The target is an HxlR-type helix-turn-helix domain from an Actinomycetota protein. Its binding site is a largely helical surface, rich in leucines and bordered by charged and polar residues. The starting binder is a helical miniprotein of 93 residues. All structures and binding outcomes described here come from computation, not experiment.

Target sequence: MLLGTLSAGAAGFAELGRGAHGISDSVLAERLVELQGAGLITRHVAPGPPVTVTYGLSEAGAALVPVLQQLGAWASAHLGERAK

Starting binder: SAKKIIKKLKKAMGDPLKYFDLLVELAKEAKKADDDEEFNYAAGQLFEMVFKAIKDPDFTKNVHKSKDKKKIRKKAYKILDDMEDFAIRIAKQ

Backbone model:
Amino acid sequence: MLLGTLSAGAAGFAELGRGAHGISDSVLAERLVELQGAGLITRHVAPGPPVTVTYGLSEAGAALVPVLQQLGAWASAHLGERAK
Amino acid sequence: SAKKIIKKLKKAMGDPLKYFDLLVELAKEAKKADDDEEFNYAAGQLFEMVFKAIKDPDFTKNVHKSKDKKKIRKKAYKILDDMEDFAIRIAKQ
Repeated sequence: MLLGTLSAGAAGFAELGRGAHGISDSVLAERLVELQGAGLITRHVAPGPPVTVTYGLSEAGAALVPVLQQLGAWASAHLGERAK
Repeated sequence: SAKKIIKKLKKAMGDPLKYFDLLVELAKEAKKADDDEEFNYAAGQLFEMVFKAIKDPDFTKNVHKSKDKKKIRKKAYKILDDMEDFAIRIAKQ
């Protein structure tokens, strides 16, 4: 879950791709645009060299993540990890 | 209807597989909603019924006793994905 990865700290696209189970770069990019458009994440560009792009939780995203993680934590603890 | 599914959920706490099947049905009702008010009601009830179950020690005990843990796991992670999508949709309102 992308929001869960961002709760551990701001991350770049490659780091999010490694944390996001089984999704393509195009699906990841689309999801980041959707989350940013919903106001749940922020995108930060630091000028280079090299130019760096990082994503972080907005205030709204930081409030949402614990709510979703309650089910995720419970499922992991009592049912096991997500298949595939 | 969402109201009918919620009534069934309240009676199904002793049967986690049935409970998660009903949660999947409630999520489908939210997806079918014609306007934001109808959507927010069904999605909000979904969140409430999920949290009620996972915070109930007897529900968790029944999950551990179940012969259907793999099916319950699949449905639980499906509901988690739906809850994220629903939260995004609410945030866009």

The binder's fifth helix runs across the site, from the target's Leu79 and the loop that follows it, past Leu68 and Leu71, to Leu35, Ala38 and Leu40. Its third and fourth helices gather around the target's Gln70, Trp74 and His78. Each mutant is built on the best design so far, the current lead, and compared with it. All mutations are in the binder.

The first mutant is F59Y/Y77F/D81E. In the starting binder, Phe59 rests against the target's Trp74, and Asp81 forms a salt bridge with Arg82. Tyr77 lies against the target's Ala75, Glu81 and Arg82 and hydrogen-bonds to the backbone of Ser76 and Gly80. Owing to these mutations, the complex is predicted to weaken sharply. No reliable binding mode emerges. Phenylalanine lacks tyrosine's hydroxyl, so lost hydrogen bonding at position 77 is a plausible cause, but the three changes cannot be separated.

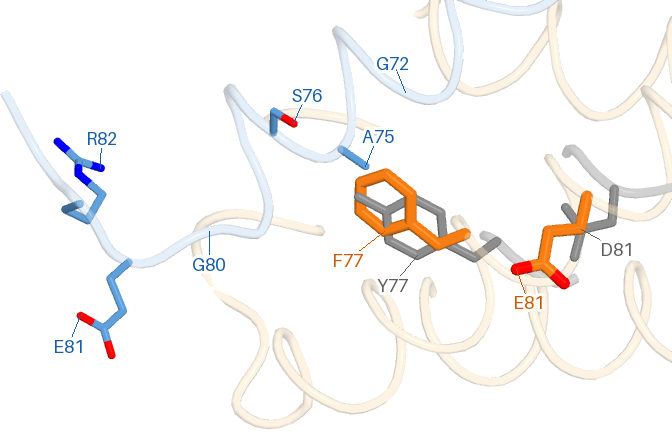
Y77F and D81E near the target's Ser76, Gly80 and Arg82, with old side chains in gray, new ones in orange and target residues in blue. The close-ups each come from a single predicted structure, whose polar contacts are dashed; the text follows the consensus of the predictions, so the two can differ.

I54A/K69R changes Ile54, which touches the target's Gln70, Leu71 and Trp74, and Lys69, which only grazes Leu79. Adding this pair should make binding weaker. Ala54 reaches only Trp74, while Arg69 gains a hydrogen bond to the backbone of the target's His78. The binder's Ile79 loses the target's Leu71 and its Leu80 loses Leu68, although its Met83 now meets Leu71. The new hydrogen bond probably cannot repay the lost hydrophobic packing.

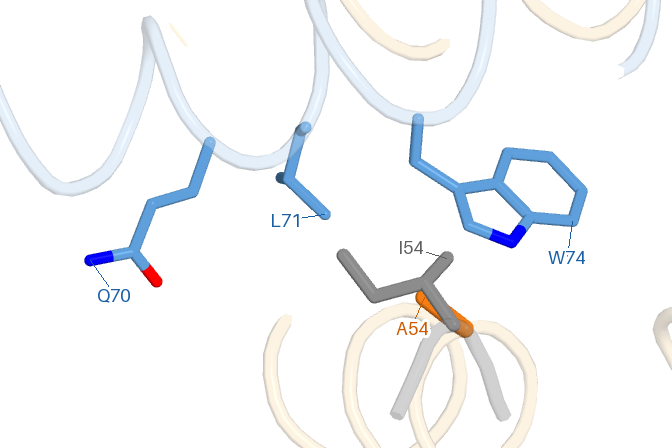
I54A beside the target's Gln70, Leu71 and Trp74.

F59L/K69Y replaces the phenylalanine next to the target's Trp74 and the lysine at the fringe of Leu79. The computed verdict on this mutant is detrimental. Leu59 makes no lasting contact with the target, and Tyr69 is as peripheral as the lysine was. The likelier cause is position 59, where leucine seems too short to stand in for a ring against the tryptophan.

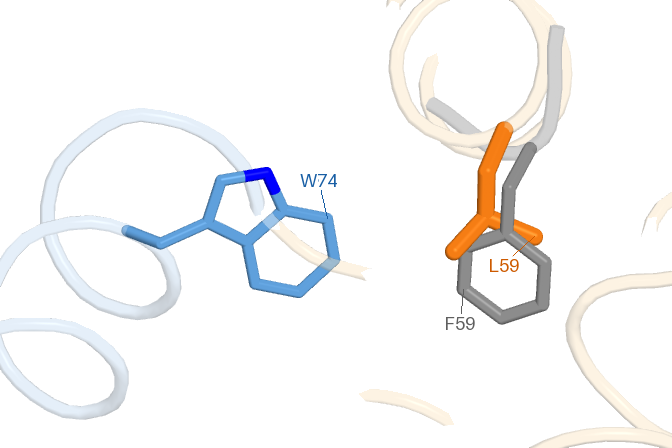
F59L next to the target's Trp74.

K69L/A91L alters the same lysine together with Ala91, which touches the target's Leu40. With the current lead as the baseline, the pair leaves predicted affinity about the same. Leu69 settles against the target's Leu79, and Leu91 still contacts only Leu40. Elsewhere, the binder's Leu80 reaches the target's Met1 and its Glu84 bonds to the backbone of Leu3, but its Val63 loses Leu79. These gains and losses may simply cancel.

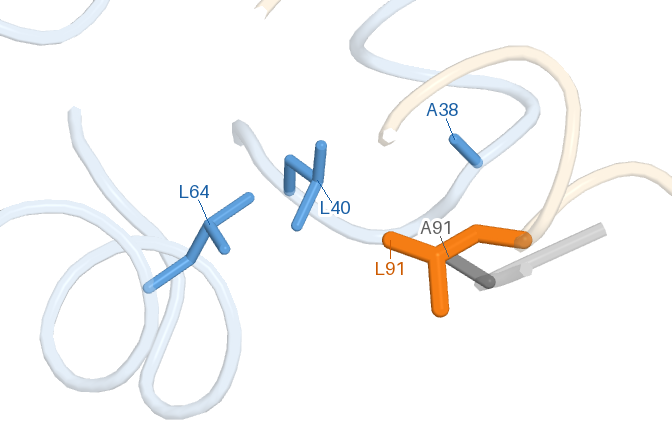
A91L among the target's Ala38, Leu40 and Leu64.

F59A/E84V changes Phe59, the partner of the target's Trp74, and Glu84, which lies against Met1, Leu3 and Leu68 and forms a salt bridge with Arg31. Owing to F59A/E84V, the modelled complex weakens greatly. The binder has no dependable placement. Alanine cannot cover a tryptophan and valine cannot make a salt bridge, so either mutation, or both, could be responsible.

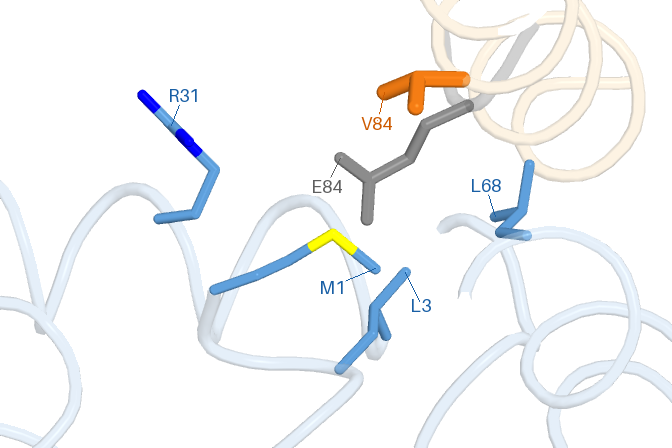
E84V with the target's Met1, Leu3, Arg31 and Leu68.

A91F acts alone on the alanine that touches the target's Leu40. Adding it to the binder should make binding tighter. Phe91 keeps Leu40 and also reaches the target's Ala38 and Ala60. The broad ring appears to cover a hydrophobic patch that neither alanine nor leucine spanned. This mutant becomes the current lead.

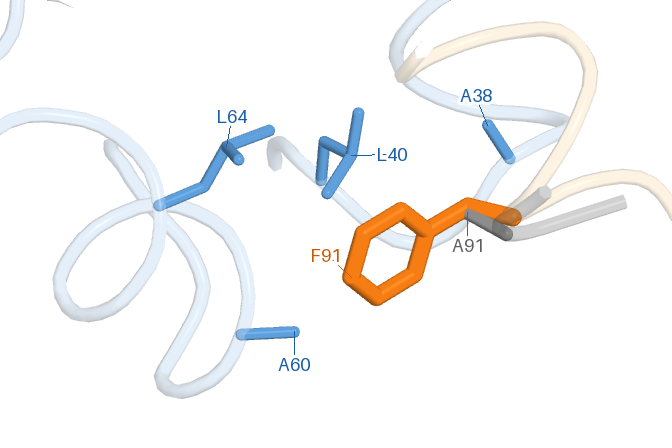
A91F among the target's Ala38, Leu40, Ala60 and Leu64.

H64D/I88T changes His64, which rests against and hydrogen-bonds to the target's His78, and Ile88, which touches Leu35. The prediction rates this mutant as beneficial. Asp64 keeps a hydrogen bond to His78, and Thr88 contacts the target's Glu34 and Leu40 as well as Leu35. The binder's Phe47, Lys69 and Leu80 also pick up the target's Leu68, Leu79 and Met1, respectively. A carboxylate is a good hydrogen-bond acceptor for histidine, and the smaller threonine may let the helix seat more closely, though neither can be credited alone. Both mutations join A91F in the current lead.

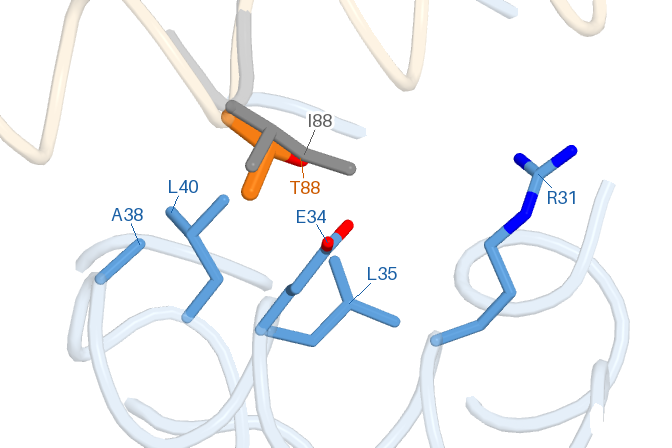
I88T near the target's Glu34, Leu35 and Leu40.

I72L swaps the isoleucine lying against the target's Leu79 for its isomer. Relative to the current lead, it keeps predicted affinity near baseline. Leu72 makes the same contact, suggesting that side-chain branching matters little here. The mutation is not carried forward.

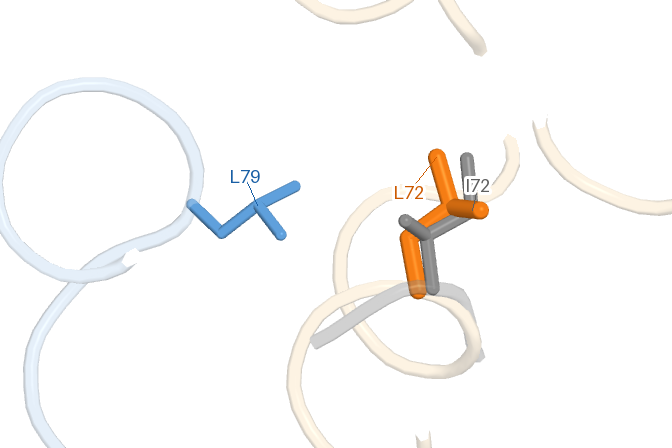
I72L beside the target's Leu79.

D64K/T88I changes Asp64, hydrogen-bonded to the target's His78, and Thr88, which touches Glu34, Leu35 and Leu40. Owing to these mutations, the complex is expected to weaken. Lys64 only brushes His78, and Ile88 misses Leu40. The binder's Phe47 also leaves the target's Leu68, and its Glu84 loses a hydrogen bond to the backbone of Leu2. Lysine cannot accept a hydrogen bond, and the bulkier isoleucine may shift the helix, but their separate effects remain unknown.

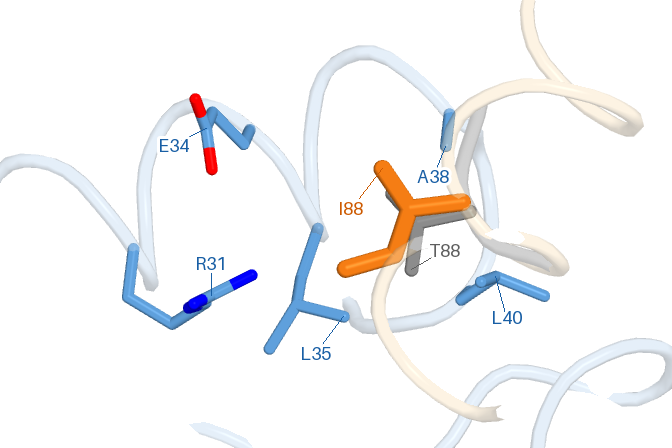
T88I near the target's Glu34, Leu35 and Leu40.

Y77L/E84Q/T88A changes three residues along the fifth helix. Tyr77 bonds to the backbone of the target's Ser76 and Gly80, and Thr88 sits by Glu34, Leu35 and Leu40. In the current lead, Glu84 bonds to the backbone of the target's Leu2 and Leu3. Adding these mutations should make binding much weaker. The complex cannot be modelled with confidence. Removing a phenol ring, a negative charge and part of a packing surface probably loosens the helix at several points, and the blame cannot be divided.

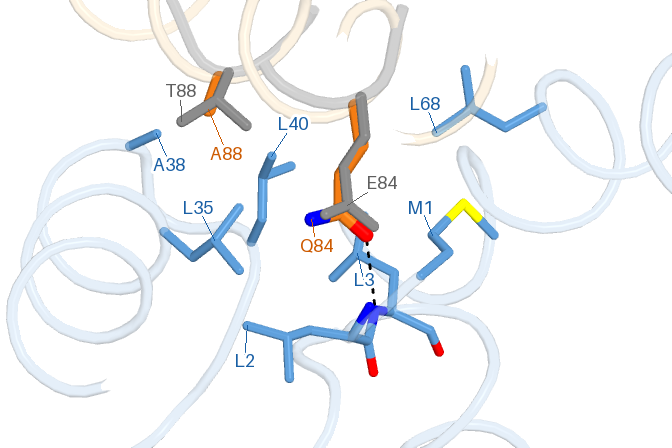
E84Q and T88A with the target's Leu2, Leu3, Leu35 and Leu40.

F51L/K75D changes Phe51, which contacts the target's Val67 and Gln70, and Lys75, which has no persistent partner on the target. The computed verdict is detrimental. Leu51 keeps Gln70 but loses Val67, and Asp75 stays out of the interface. The binder's Phe47, Leu80 and Glu84 lose their links to the target's Leu68, Met1 and Leu2 backbone, respectively. The smaller side chain at position 51 is the more likely cause.

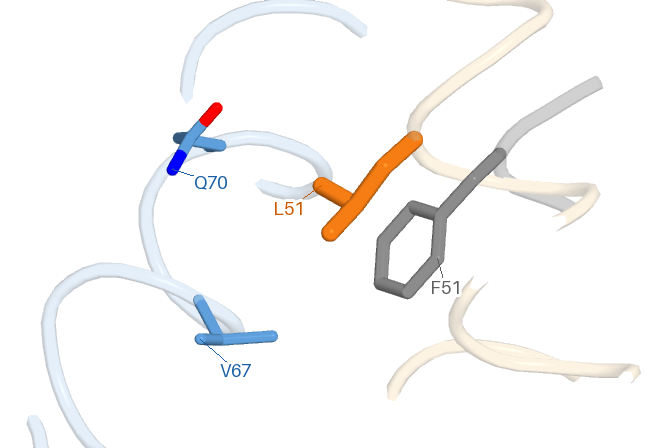
F51L beside the target's Val67 and Gln70.

F51L by itself replaces the same ring at the target's Val67 and Gln70, with Lys75 retained. Against the current lead, it lowers predicted affinity steeply. Leu51 again reaches only Gln70. The binder's Phe47 loses the target's Leu68 and its Thr88 loses Leu40, while its Lys92 gains Glu34. This single mutation is thus enough to harm the modelled complex, probably because the ring both covers Val67 and supports neighboring packing. The contacts do not explain why the loss is milder with K75D.

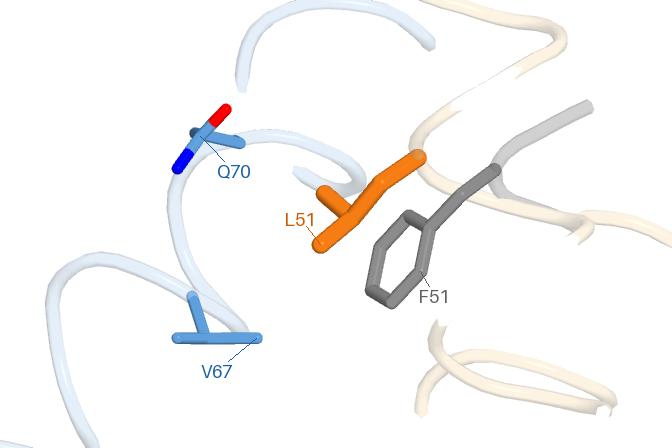
The single mutation F51L with the target's Val67 and Gln70.

I72Q/R73K/F86L changes Ile72, which touches the target's Leu79, and Arg73, which lies along Leu79 and Gly80 and bonds to the Leu79 backbone. Phe86 has no regular contact with the target. Owing to these mutations, the complex is predicted to strengthen. Gln72 still touches Leu79, and Leu86 remains outside the interface. Lys73 keeps the arginine's packing but bonds to the backbone of the target's Glu81 instead. That bond may suit the loop better, though the contacts change too little to explain the gain or single out a mutation. All three are carried into the current lead.

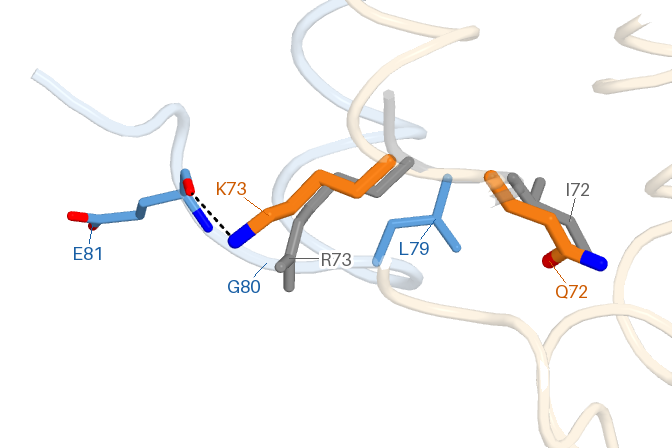
R73K and I72Q beside the target's Leu79, Gly80 and Glu81.

K73F/D85E/F91D changes Lys73, bonded to the target's Glu81 backbone, Asp85, salt-bridged to Arg31, and Phe91, which in the current lead rests on Leu40. Adding this set should make binding far weaker. No trustworthy arrangement of the complex is found. Phenylalanine cannot supply lysine's hydrogen bond, and Asp91 would bring a charge to a hydrophobic patch. Both are plausible causes, and the longer Glu85 may also contribute.

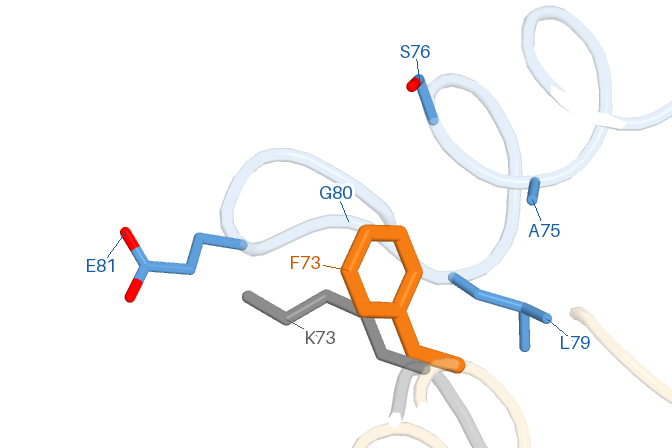
K73F near the target's Leu79, Gly80 and Glu81.

K69N/D81N/F91W changes Lys69, now against the target's Leu79, and Phe91, against Leu40. It also changes Asp81, which pairs with the target's Arg82 and bonds to the Met1 backbone. The prediction rates this mutant as strongly detrimental. The binder's position on the target is left uncertain. Asn81 gives up the charge needed for the salt bridge, and tryptophan may be too large for the patch that takes phenylalanine, but no mutation here is tested alone.

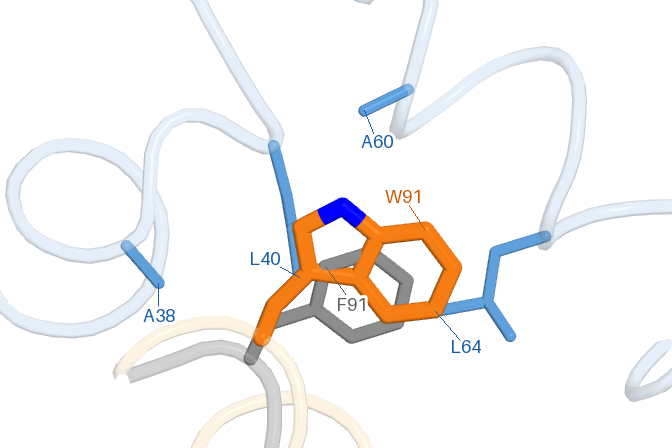
F91W among the target's Ala38, Leu40, Ala60 and Leu64.

Y77L alone replaces the tyrosine that lies against the target's Ala75, Glu81 and Arg82 and bonds to the backbone of Ser76 and Gly80. With the current lead as the baseline, it greatly lowers predicted affinity. Leu77 holds no stable contact with the target. The binder's Lys73 also loses its bond to the target's Glu81, and its Asp81 loses the salt bridge with Arg82. The tyrosine therefore seems to hold this loop where neighboring residues can engage it, which also fits the earlier mutants containing Y77F or Y77L.

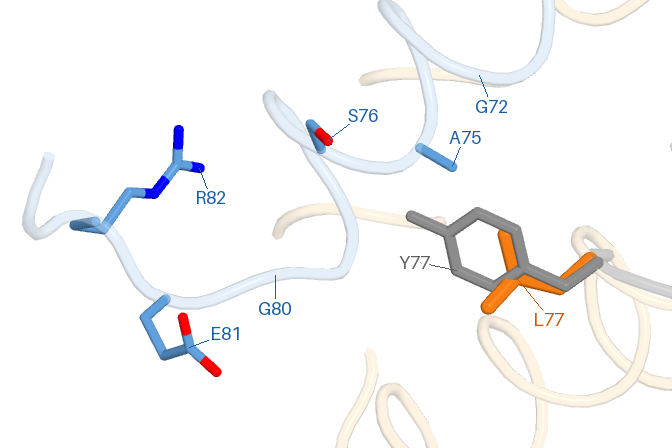
Y77L near the target's Ala75, Ser76, Gly80, Glu81 and Arg82.

The best design overall is H64D/I72Q/R73K/F86L/I88T/A91F. It is predicted to bind far better than the starting binder, and its interface is modelled with confidence.

Final binder: SAKKIIKKLKKAMGDPLKYFDLLVELAKEAKKADDDEEFNYAAGQLFEMVFKAIKDPDFTKNVDKSKDKKKQKKKAYKILDDMEDLATRIFKQ

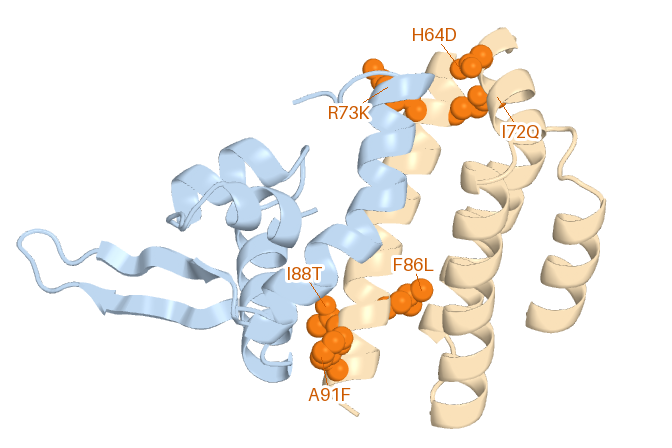
The final complex, with the target in pale blue, the binder in pale orange and the side chains that differ from the start as orange spheres.

Against this target, the predictions favor large hydrophobic side chains over the helical face. Single mutations give the clearest support for Phe51 at the target's Val67 and Gln70, and for Phe91 at the Leu40 patch. Combined mutants suggest also keeping Ile54 and Phe59 around the target's Leu71 and Trp74.

At the edges, the predictions favor well-placed polar groups, above all the binder's Tyr77, whose ring and hydroxyl engage the target from Ala75 to Arg82. With less direct evidence, they favor Asp64 facing the target's His78, Lys73 at the Glu81 backbone and a compact Thr88 near Leu35. The modelled interface also keeps acidic residues at binder positions 81, 84 and 85, facing the target's Arg82, amino terminus and Arg31, respectively. Position 72 is more permissive, accepting isoleucine, leucine or, in combination, glutamine.

The changes to avoid, by these predictions, are shrinking the side chains at binder positions 51, 54, 59 and 77 and, more tentatively, neutralizing the acids at 81 and 84 or placing a charge or a tryptophan at 91.